Antibody variants against bacterial thioredoxin

The site on bacterial thioredoxin posed a problem of mixed chemistry. Exposed hydrophobic side chains lay among charged residues and polar backbone groups, so an antibody had to cover the greasy patches while compensating the polar atoms for the water they lost. The structures and binding effects described here are plausible, but all were computed rather than measured.

Target sequence: MANNNVVSLGDDTFKQEVLEATGPILVDFWAPWCGPCKMLGPVVEELAGDYQGKAKICKLNVDESSKTAGEFGVMSIPTMVVFKDGKEVNRLVGFMPKANIAKVLDQIL

Starting antibody Fv: VH: QVQLVQSGAEVKKPGASVKVSCKAFGYTFTSYAIHWVRQAPGQGLEWVGWITPLRGTTNYAQKFQGRVTMTRDTSISTAYMELSRLRSDDTAVYYCARQGYEKYYRASLDYWGQGTMVTVSS VL: DIQMTQSPSSVSASVGDRVTIACRASQSVYSKLNWYQQRPGKAPQLLIYAASYLQSGVPSRFSGSGSGTDFTLTINSLQPEDFATYYCQQLGDTPVTFGGGTKLEIK

Here is the predicted structure of the unmutated complex.
């Protein structure tokens, strides 16, 4: 299992790790069968490194945690939902370059 | 059986508001997003927006931003769409539809309400 | 916004015919493309999701194909109940958009 700064979430940990947490959090909703999600993975890993101590970078596999994905209305993947102090403040749909995601995160630090 | 039941037809004057309801049966209301889609007479389908019932998060088509409000009451499993400052070109059938997840979390609008006709005339 | 273009806008056909309906997206939606059937006076019903998967209860004479920008709905051996309007719909991005529809009429 690769060591990295990306927190893996499930239906049973989402509330504690995201909704009850303070500060900026990005959650990457993904699945192993999703080509664009695989392209986004390395970008999310870079962001986790860059934002260590500034923002919590997470991922959630929608096939394993479909309850949470459904509750947040994730209609297609990848989707990144951005939280501040447990509240959704932005949502980014589809693959995009690191710089675009960083811009969104920098606005809520 | 999954079912969405909408409120009855409405006749409104230009400038008024309308609020359409969509009551869900046969599934956990808070686990699925609700979309609103309209269809003017003889025309195609036009997306208005969606709401996530658990947290009340909304996303509206730009065309309706500032005129539409989507809400819900989770205690009675009901979603609402309110459209204000009505114009004659808002005359349409308004549908609610559930965002379902089939095989490998592939989203679709899998169940639809029967539609609510809203007529805007002077 | 992703524009969806359906063709033809209408088609006349006889029971037993094979009919194809095209849908083109202005940019790639990958396989995030759904098809709906709307009979006169009724709400739309889901036929096909993710470009090619049949919704439960949909007859096997319906099939979908394509990915990226070009998609096709095919009805083999047309039945009387298939005379309706068909819509494609992308779920690749917001706003969610539909094709303009294809009305299938009895010849």
């Amino acid at each position: 299992m690769a060591n990295n700064n990306v927190v893996s979430l499930g239906d049973d940990t989402f509330k504690q790790e995201v909704l009850e947490a303070t500060g900026p959090i990005l959650v990457d909703f993904w699945a192993p069968w999703c080509g664009p999600c695989k392209m986004l993975g390395p970008v999310v890993e870079e962001l986790a490194g860059d934002y260590q101590g500034k923002a919590k970078i997470c991922k959630l596999n929608v096939d394993e945690s479909s309850k949470t994905a459904g509750e947040f209305g994730v209609m297609s993947i990848p989707t990144m939902v951005v939280f501040k102090d447990g509240k959704e403040v932005n949502r980014l749909v589809g693959f995009m370059p690191k710089a675009n995601i960083a811009k969104v995160l920098d606005q809520i630090l | 059986q999954v079912q969405l039941v909408q409120s009855g037809a409405e006749v409104k004057k230009p400038g008024a508001s309308v609020k359409v309801s969509c009551k869900a049966f046969g599934y956990t209301f808070t686990s699925y997003a609700i979309h609103w889609v309209r269809q003017a007479p003889g025309q195609g389908l036009e997306w208005v927006g969606w709401i996530t019932p658990l947290r009340g998060t909304t996303n509206y088509a730009q065309k309706f931003q500032g005129r539409v409000t989507m809400t819900r009451d989770t205690s009675i499993s009901t979603a609402y769409m309110e459209l204000s400052r009505l114009r004659s070109d808002d005359t349409a059938v308004y549908y609610c539809a559930r965002q379902g997840y089939e095989k490998y979390y592939r989203a679709s609008l899998d169940y639809w309400g029967q539609g609510t006709m809203v007529t805007v005339s002077s | 916004d992703i524009q969806m273009t359906q063709s033809p806008s209408s088609v006349s056909a006889s029971v037993g015919d094979r009919v194809t309906i095209a849908c083109r997206a202005s940019q790639s939606v990958y396989s995030k493309l759904n098809w709906y059937q709307q009979r006169p006076g009724k709400a739309p019903q889901l036929l096909i999701y993710a470009a090619s998967y049949l919704q439960s209860g949909v007859p096997s004479r319906f099939s979908g194909s394509g990915s990226g920008t070009d998609f096709t709905l095919t009805i083999n051996s047309l039945q009387p109940e298939d005379f309706a309007t068909y819509y494609c719909q992308q779920l690749g991005d917001t706003p969610v958009t539909f094709g303009g529809g294809t009305k299938l009429e009895i010849k």

Numbering is sequential along each chain, with no antibody scheme applied. Antibody residues are marked heavy or light, and all others belong to the target.

Trial 1. Light Gly92→Gln changed a CDR-L3 residue that only grazed Ser76 and Val93. With this mutation, the antibody was predicted to bind better than the start. The backbone of light Gln92 hydrogen-bonded to Ser76, and light Asp93 settled against Val93. Since the bond came from the main chain, replacing a flexible glycine may have steadied the loop. This variant became the working design.

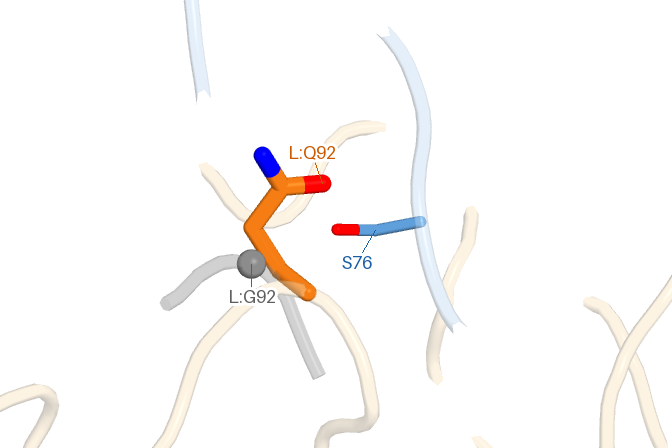
Light Gly92→Gln beside Ser76, with the old residue gray, the new one orange and the target blue. Only one of the repeated predictions is pictured each time, with dashes for its possible hydrogen bonds; the text counts only contacts that most of the models share.

Trial 2. Heavy Thr52→Asn and heavy Leu54→Lys altered CDR-H2 residues that rested on Phe72 and Glu71, respectively. The pair was expected to impair binding severely and was dropped. No reliable bound arrangement emerged, so the contacts could not explain the result, and neither mutation could be blamed alone.

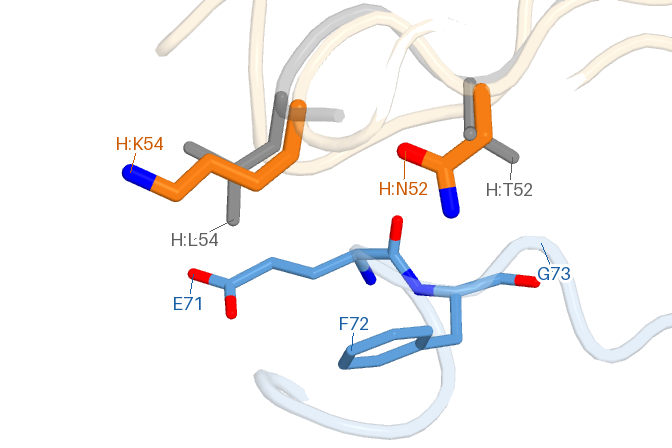
Heavy Thr52→Asn and Leu54→Lys, overlaid on the earlier complex near Glu71, Phe72 and Gly73.

Trial 3. Heavy Ala107→Lys in CDR-H3 and light Leu91→Asp in CDR-L3 replaced two side chains touching Met75. Predicted affinity came out far behind that of the working design, which was retained. The variant could not be placed with confidence. Crowding two charges around a nonpolar methionine plausibly carried a high desolvation cost.

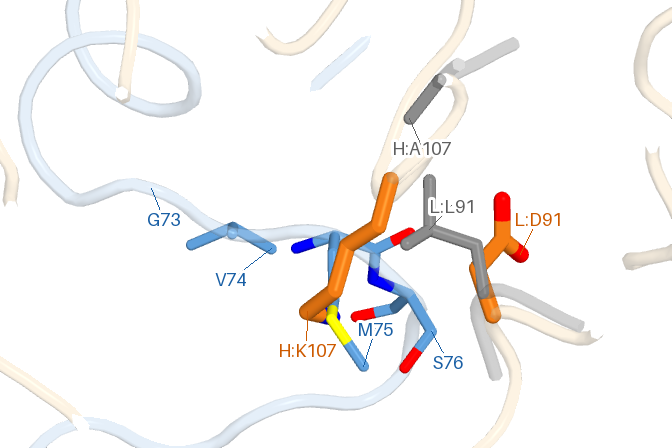
Heavy Ala107→Lys and light Leu91→Asp, overlaid on the earlier complex around Met75 and Ser76.

Trial 4. Heavy Leu54→His changed the residue against Glu71, while heavy Gln99→Val changed a CDR-H3 residue that touched Met75 and hydrogen-bonded to the Val74 backbone. Modelling suggested much poorer binding, and the pair was set aside. With no trustworthy complex to inspect, either mutation could have been responsible.

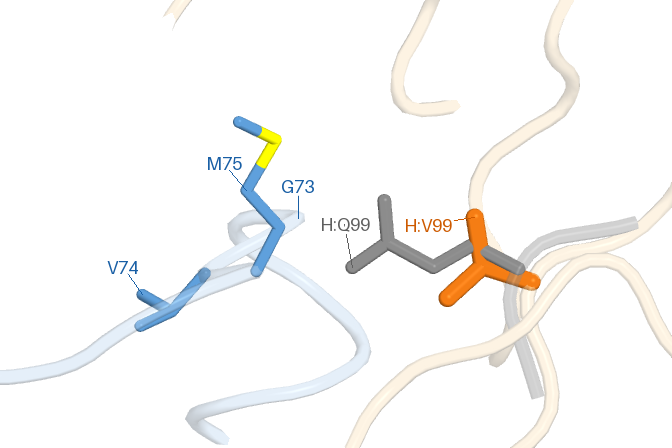
Heavy Gln99→Val, overlaid on the earlier complex beside Gly73, Val74 and Met75.

Trial 5. Heavy Tyr104→Trp enlarged a CDR-H3 residue that brushed Trp33 and Asp63. Alongside it, light Lys32→Arg changed a CDR-L1 residue that lay against Ser76 and hydrogen-bonded to the Ile77 backbone. Against the working design, the variant ranked far lower for predicted binding and was dropped. Its binding geometry was uncertain, though one or both bulkier side chains may have lacked room.

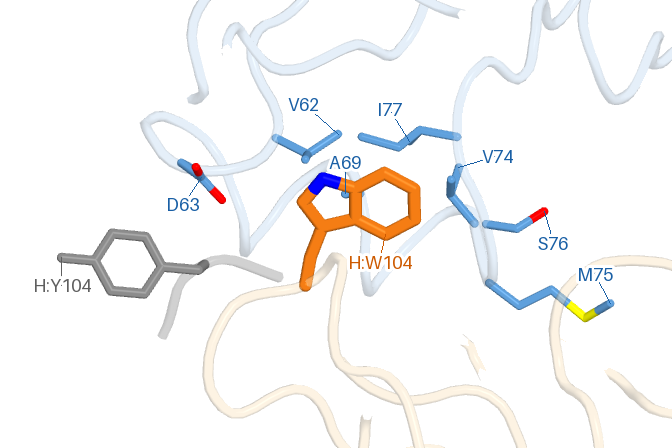
Heavy Tyr104→Trp, overlaid on the earlier complex with Val62, Asp63, Ser76 and Ile77.

Trial 6. Heavy Leu54→His was made alone, again at the contact with Glu71. The antibody was predicted to bind far worse, so leucine stayed. No dependable complex was obtained, but the polar imidazole may have lost leucine's packing without reaching a useful partner. This mutation could have sufficed for the loss in trial 4, leaving the effect of heavy Val99 unknown.

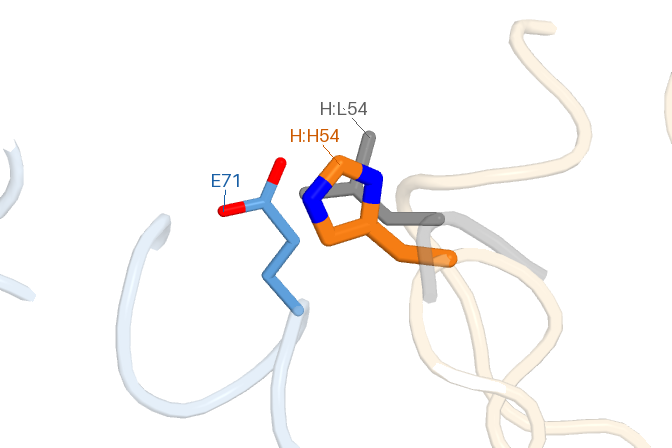
Heavy Leu54→His beside Glu71.

Trial 7. Heavy Arg55→Gln changed a CDR-H2 residue that leaned on Phe72 and hydrogen-bonded to the Gly86 backbone. The mutation was predicted to improve binding greatly, and it entered the working design. Glutamine kept both interactions, touched Lys87 and added a bond to the Glu88 backbone. Nearby, heavy Thr57 hydrogen-bonded to Glu88, heavy Trp50 met Gly73, and heavy Leu54 reached Phe72. An amide both donates and accepts hydrogen bonds, which likely suited this loop's backbone, and removing a positive charge near Lys87 may also have helped.

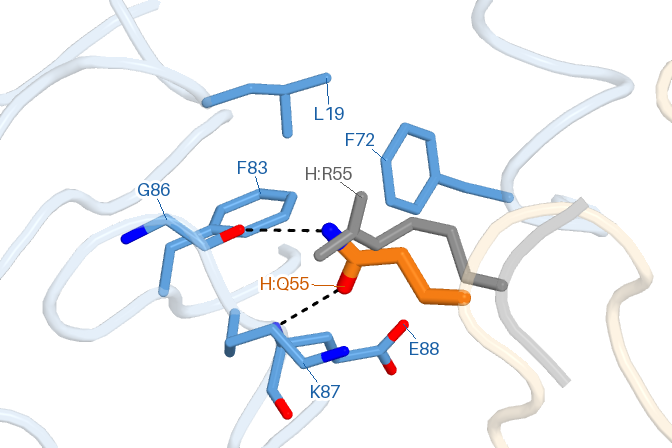
Heavy Arg55→Gln among Phe72, Gly86, Lys87 and Glu88.

Trial 8. Heavy Gln99→Leu and heavy Tyr105→Phe were made together in CDR-H3. The glutamine had touched Met75 and hydrogen-bonded to the backbone of Gly73 and Val74. The tyrosine had contacted Val62, Ala69 and Val74, bonding to the backbone of Ala69, Gly70 and Val74. Predicted affinity came out ahead, and both mutations were kept. Heavy Leu99 lay against Gly73 and Met75, while heavy Phe105 retained the ring's packing and added Trp33, Ser76 and Ile77. Broader nonpolar burial apparently outweighed the lost bonds, though neither mutation was isolated. Elsewhere, heavy Gln55 lost its backbone bonds and heavy Leu54 left Phe72.

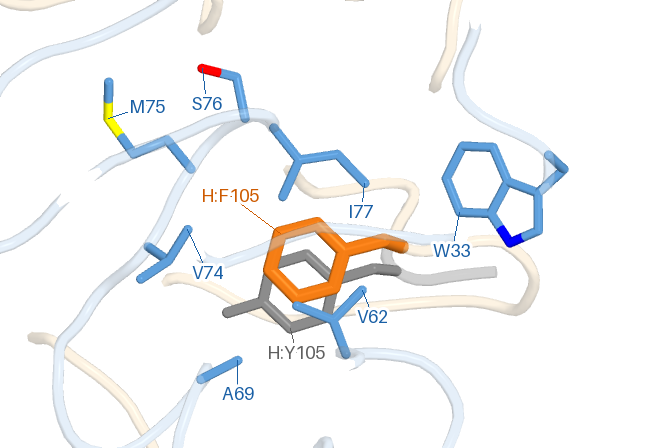
Heavy Tyr105→Phe among Trp33, Val62, Ala69, Val74 and Ile77.

Trial 9. Heavy Tyr32→Leu changed a CDR-H1 residue that skimmed Gly70, and heavy Leu54→Phe changed the one resting on Glu71. Calculation suggested better binding, and both were carried forward. Heavy Leu32 still hardly reached Gly70, whereas heavy Phe54 spanned Leu19, Glu71 and Phe72. Heavy Ser31 gained a main-chain hydrogen bond with the Glu71 backbone, and heavy Gln55 regained its bonds to Gly86 and Glu88. The ring's wider coverage was a plausible cause, but a contribution from heavy Leu32 could not be excluded.

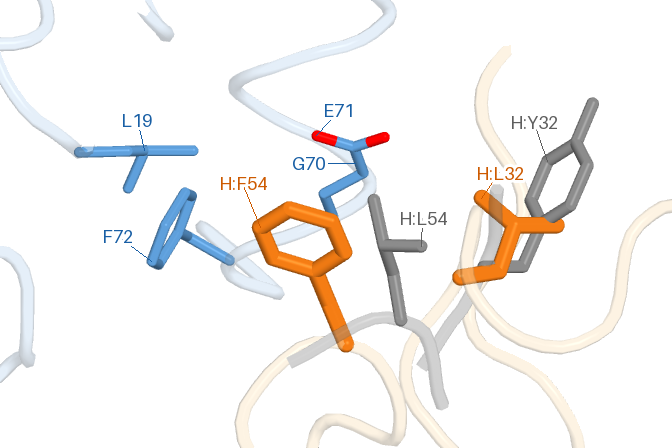
Heavy Tyr32→Leu and Leu54→Phe with Leu19, Gly70, Glu71 and Phe72.

Trial 10. Heavy Tyr104→His replaced the ring at the fringe of Trp33 and Asp63. The variant ranked about level with the working design for predicted binding, and tyrosine stayed. Histidine made the same glancing contacts, so presumably neither ring contributed much.

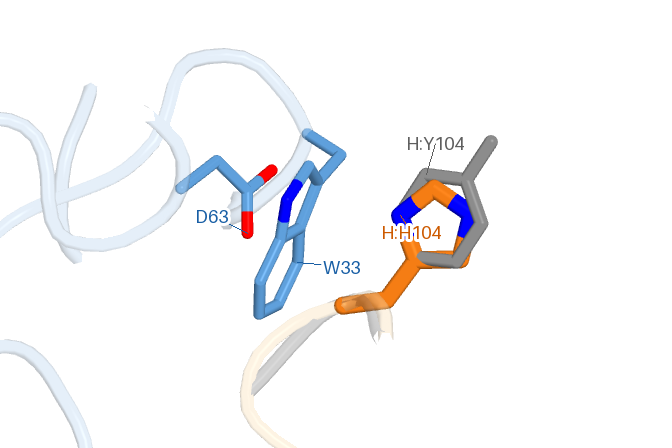
Heavy Tyr104→His near Trp33 and Asp63.

Trial 11. Heavy Phe54→Arg replaced the ring covering Leu19, Glu71 and Phe72. The antibody was expected to bind about equally well, and phenylalanine was retained. Arginine lay along Glu71 and formed a salt bridge with it, and heavy Thr52 also touched that glutamate. These gains seemingly offset the loss of the ring's contacts with Leu19 and Phe72 and of the heavy Gln55 bonds to the target backbone.

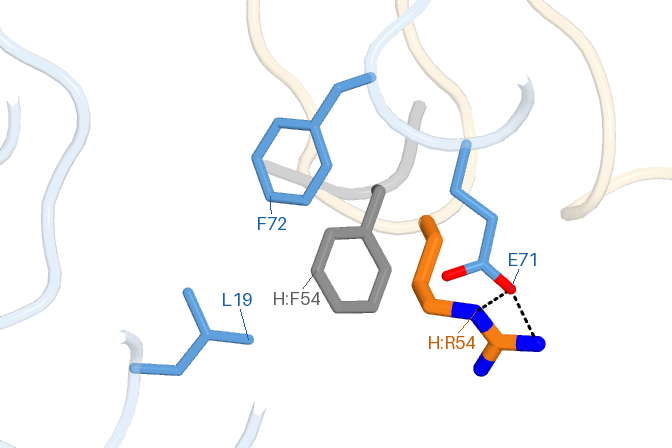
Heavy Phe54→Arg beside Leu19, Glu71 and Phe72.

Trial 12. Light Leu91→Met exchanged one of the side chains against Met75. It made little difference to predicted binding and was not adopted. The new methionine kept that contact, and light Lys32 recovered a hydrogen bond to the Ile77 backbone. Two nonpolar side chains of similar size appeared to serve the same purpose.

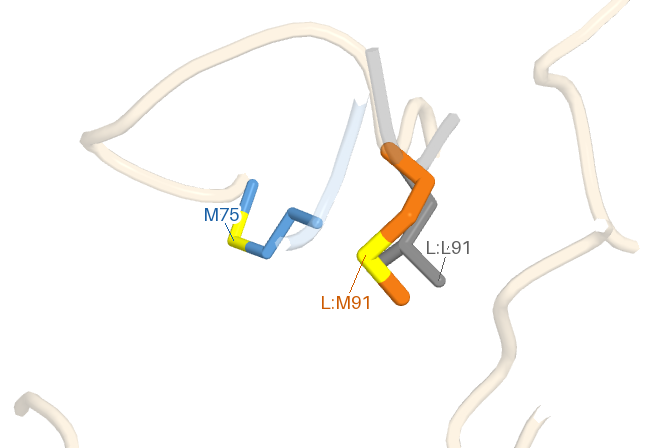
Light Leu91→Met beside Met75.

Trial 13. Heavy Leu99→Ser changed a residue then resting on Gly73, and light Tyr30→Ile changed the CDR-L1 ring against Pro36. Computed affinity fell far behind that of the working design, and neither mutation was kept. No convincing complex was found. Both side chains had shrunk, so lost packing at either site was a reasonable guess.

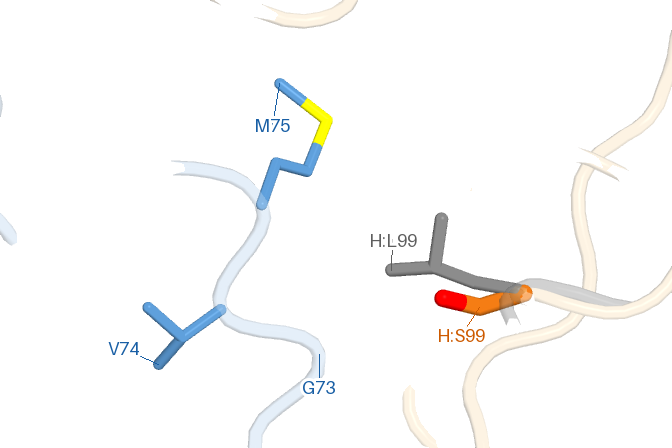
Heavy Leu99→Ser, overlaid on the earlier complex near Gly73, Val74 and Met75.

Trial 14. Heavy Leu99→Asp, at the Gly73 contact, was paired with heavy Phe105→Tyr, at the ring surrounded by Trp33, Val62, Ala69, Val74, Ser76 and Ile77. Modelling suggested much poorer binding, and the working design stood. The bound geometry was unresolved. Since tyrosine had been accommodated earlier, suspicion fell on burying a carboxylate near backbone carbonyls, although the aspartate was not tested alone.

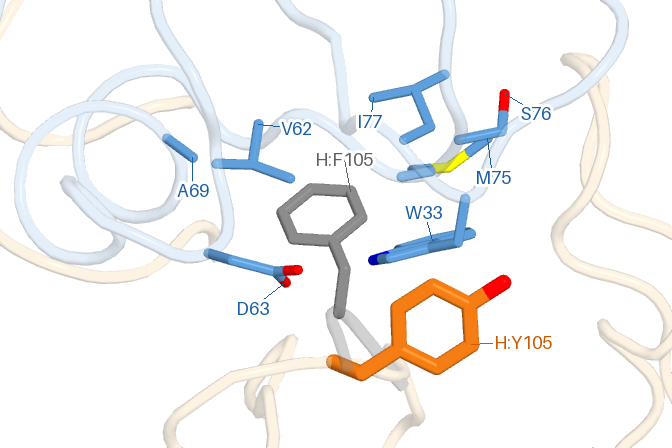
Heavy Phe105→Tyr, overlaid on the earlier complex among Trp33, Val62, Ala69 and Ile77.

Trial 15. Heavy Tyr101→Glu replaced a CDR-H3 residue that covered Gly70 and Val74 and hydrogen-bonded to the Val74 backbone. The variant ranked below the working design for predicted binding and was dropped. Glutamate only brushed Ser66, Ala69 and Gly70. Heavy Phe105 traded Ala69 for Met75, and light Thr94 lost touch with Met75. The tyrosine had probably supported neighbouring contacts as well as making its own.

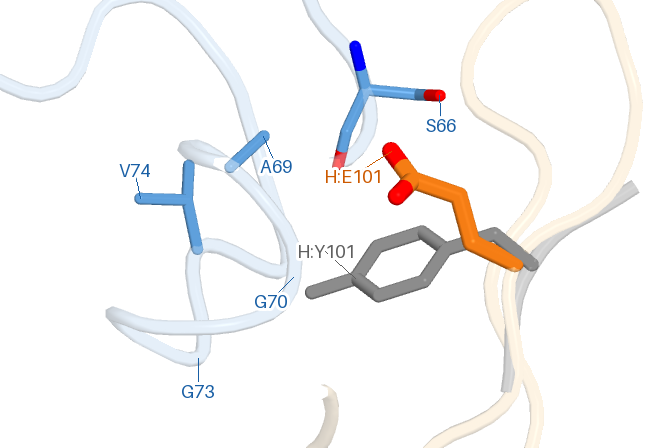
Heavy Tyr101→Glu near Ser66, Ala69, Gly70 and Val74.

The best design overall was that of trial 9, predicted to bind far better than the start and modelled with a confident interface. It carried light Gly92→Gln together with heavy Tyr32→Leu, Leu54→Phe, Arg55→Gln, Gln99→Leu and Tyr105→Phe.

Final sequence: VH: QVQLVQSGAEVKKPGASVKVSCKAFGYTFTSLAIHWVRQAPGQGLEWVGWITPFQGTTNYAQKFQGRVTMTRDTSISTAYMELSRLRSDDTAVYYCARLGYEKYFRASLDYWGQGTMVTVSS VL: DIQMTQSPSSVSASVGDRVTIACRASQSVYSKLNWYQQRPGKAPQLLIYAASYLQSGVPSRFSGSGSGTDFTLTINSLQPEDFATYYCQQLQDTPVTFGGGTKLEIK

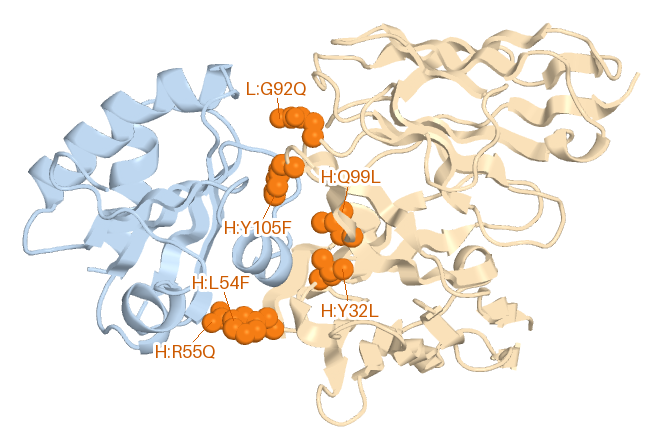
The whole final complex, with thioredoxin pale blue, the antibody pale orange and the side chains that differ from the start as orange spheres.

For this target, the predictions favored a nonpolar centre with neutral hydrogen bonds around it. In CDR-H3, that meant heavy Phe105 among Trp33, Val62 and Ile77, paired with heavy Leu99 on Gly73, and heavy Tyr101 over Gly70 and Val74. Met75 was suited by leucine or methionine at light 91, alongside light Thr94 and light Val96. Glutamine was preferred to arginine at heavy 55, facing the Gly86 to Glu88 backbone, and to glycine at light 92, beside Ser76. Heavy 54 did best with phenylalanine for packing or arginine for a salt bridge to Glu71.

The predictions argued directly against histidine at heavy 54 and glutamate at heavy 101. Less certainly, because the mutations came in pairs, they also argued against adding charges around Gly73 and Met75 and against shrinking the side chains on Gly73 and Pro36.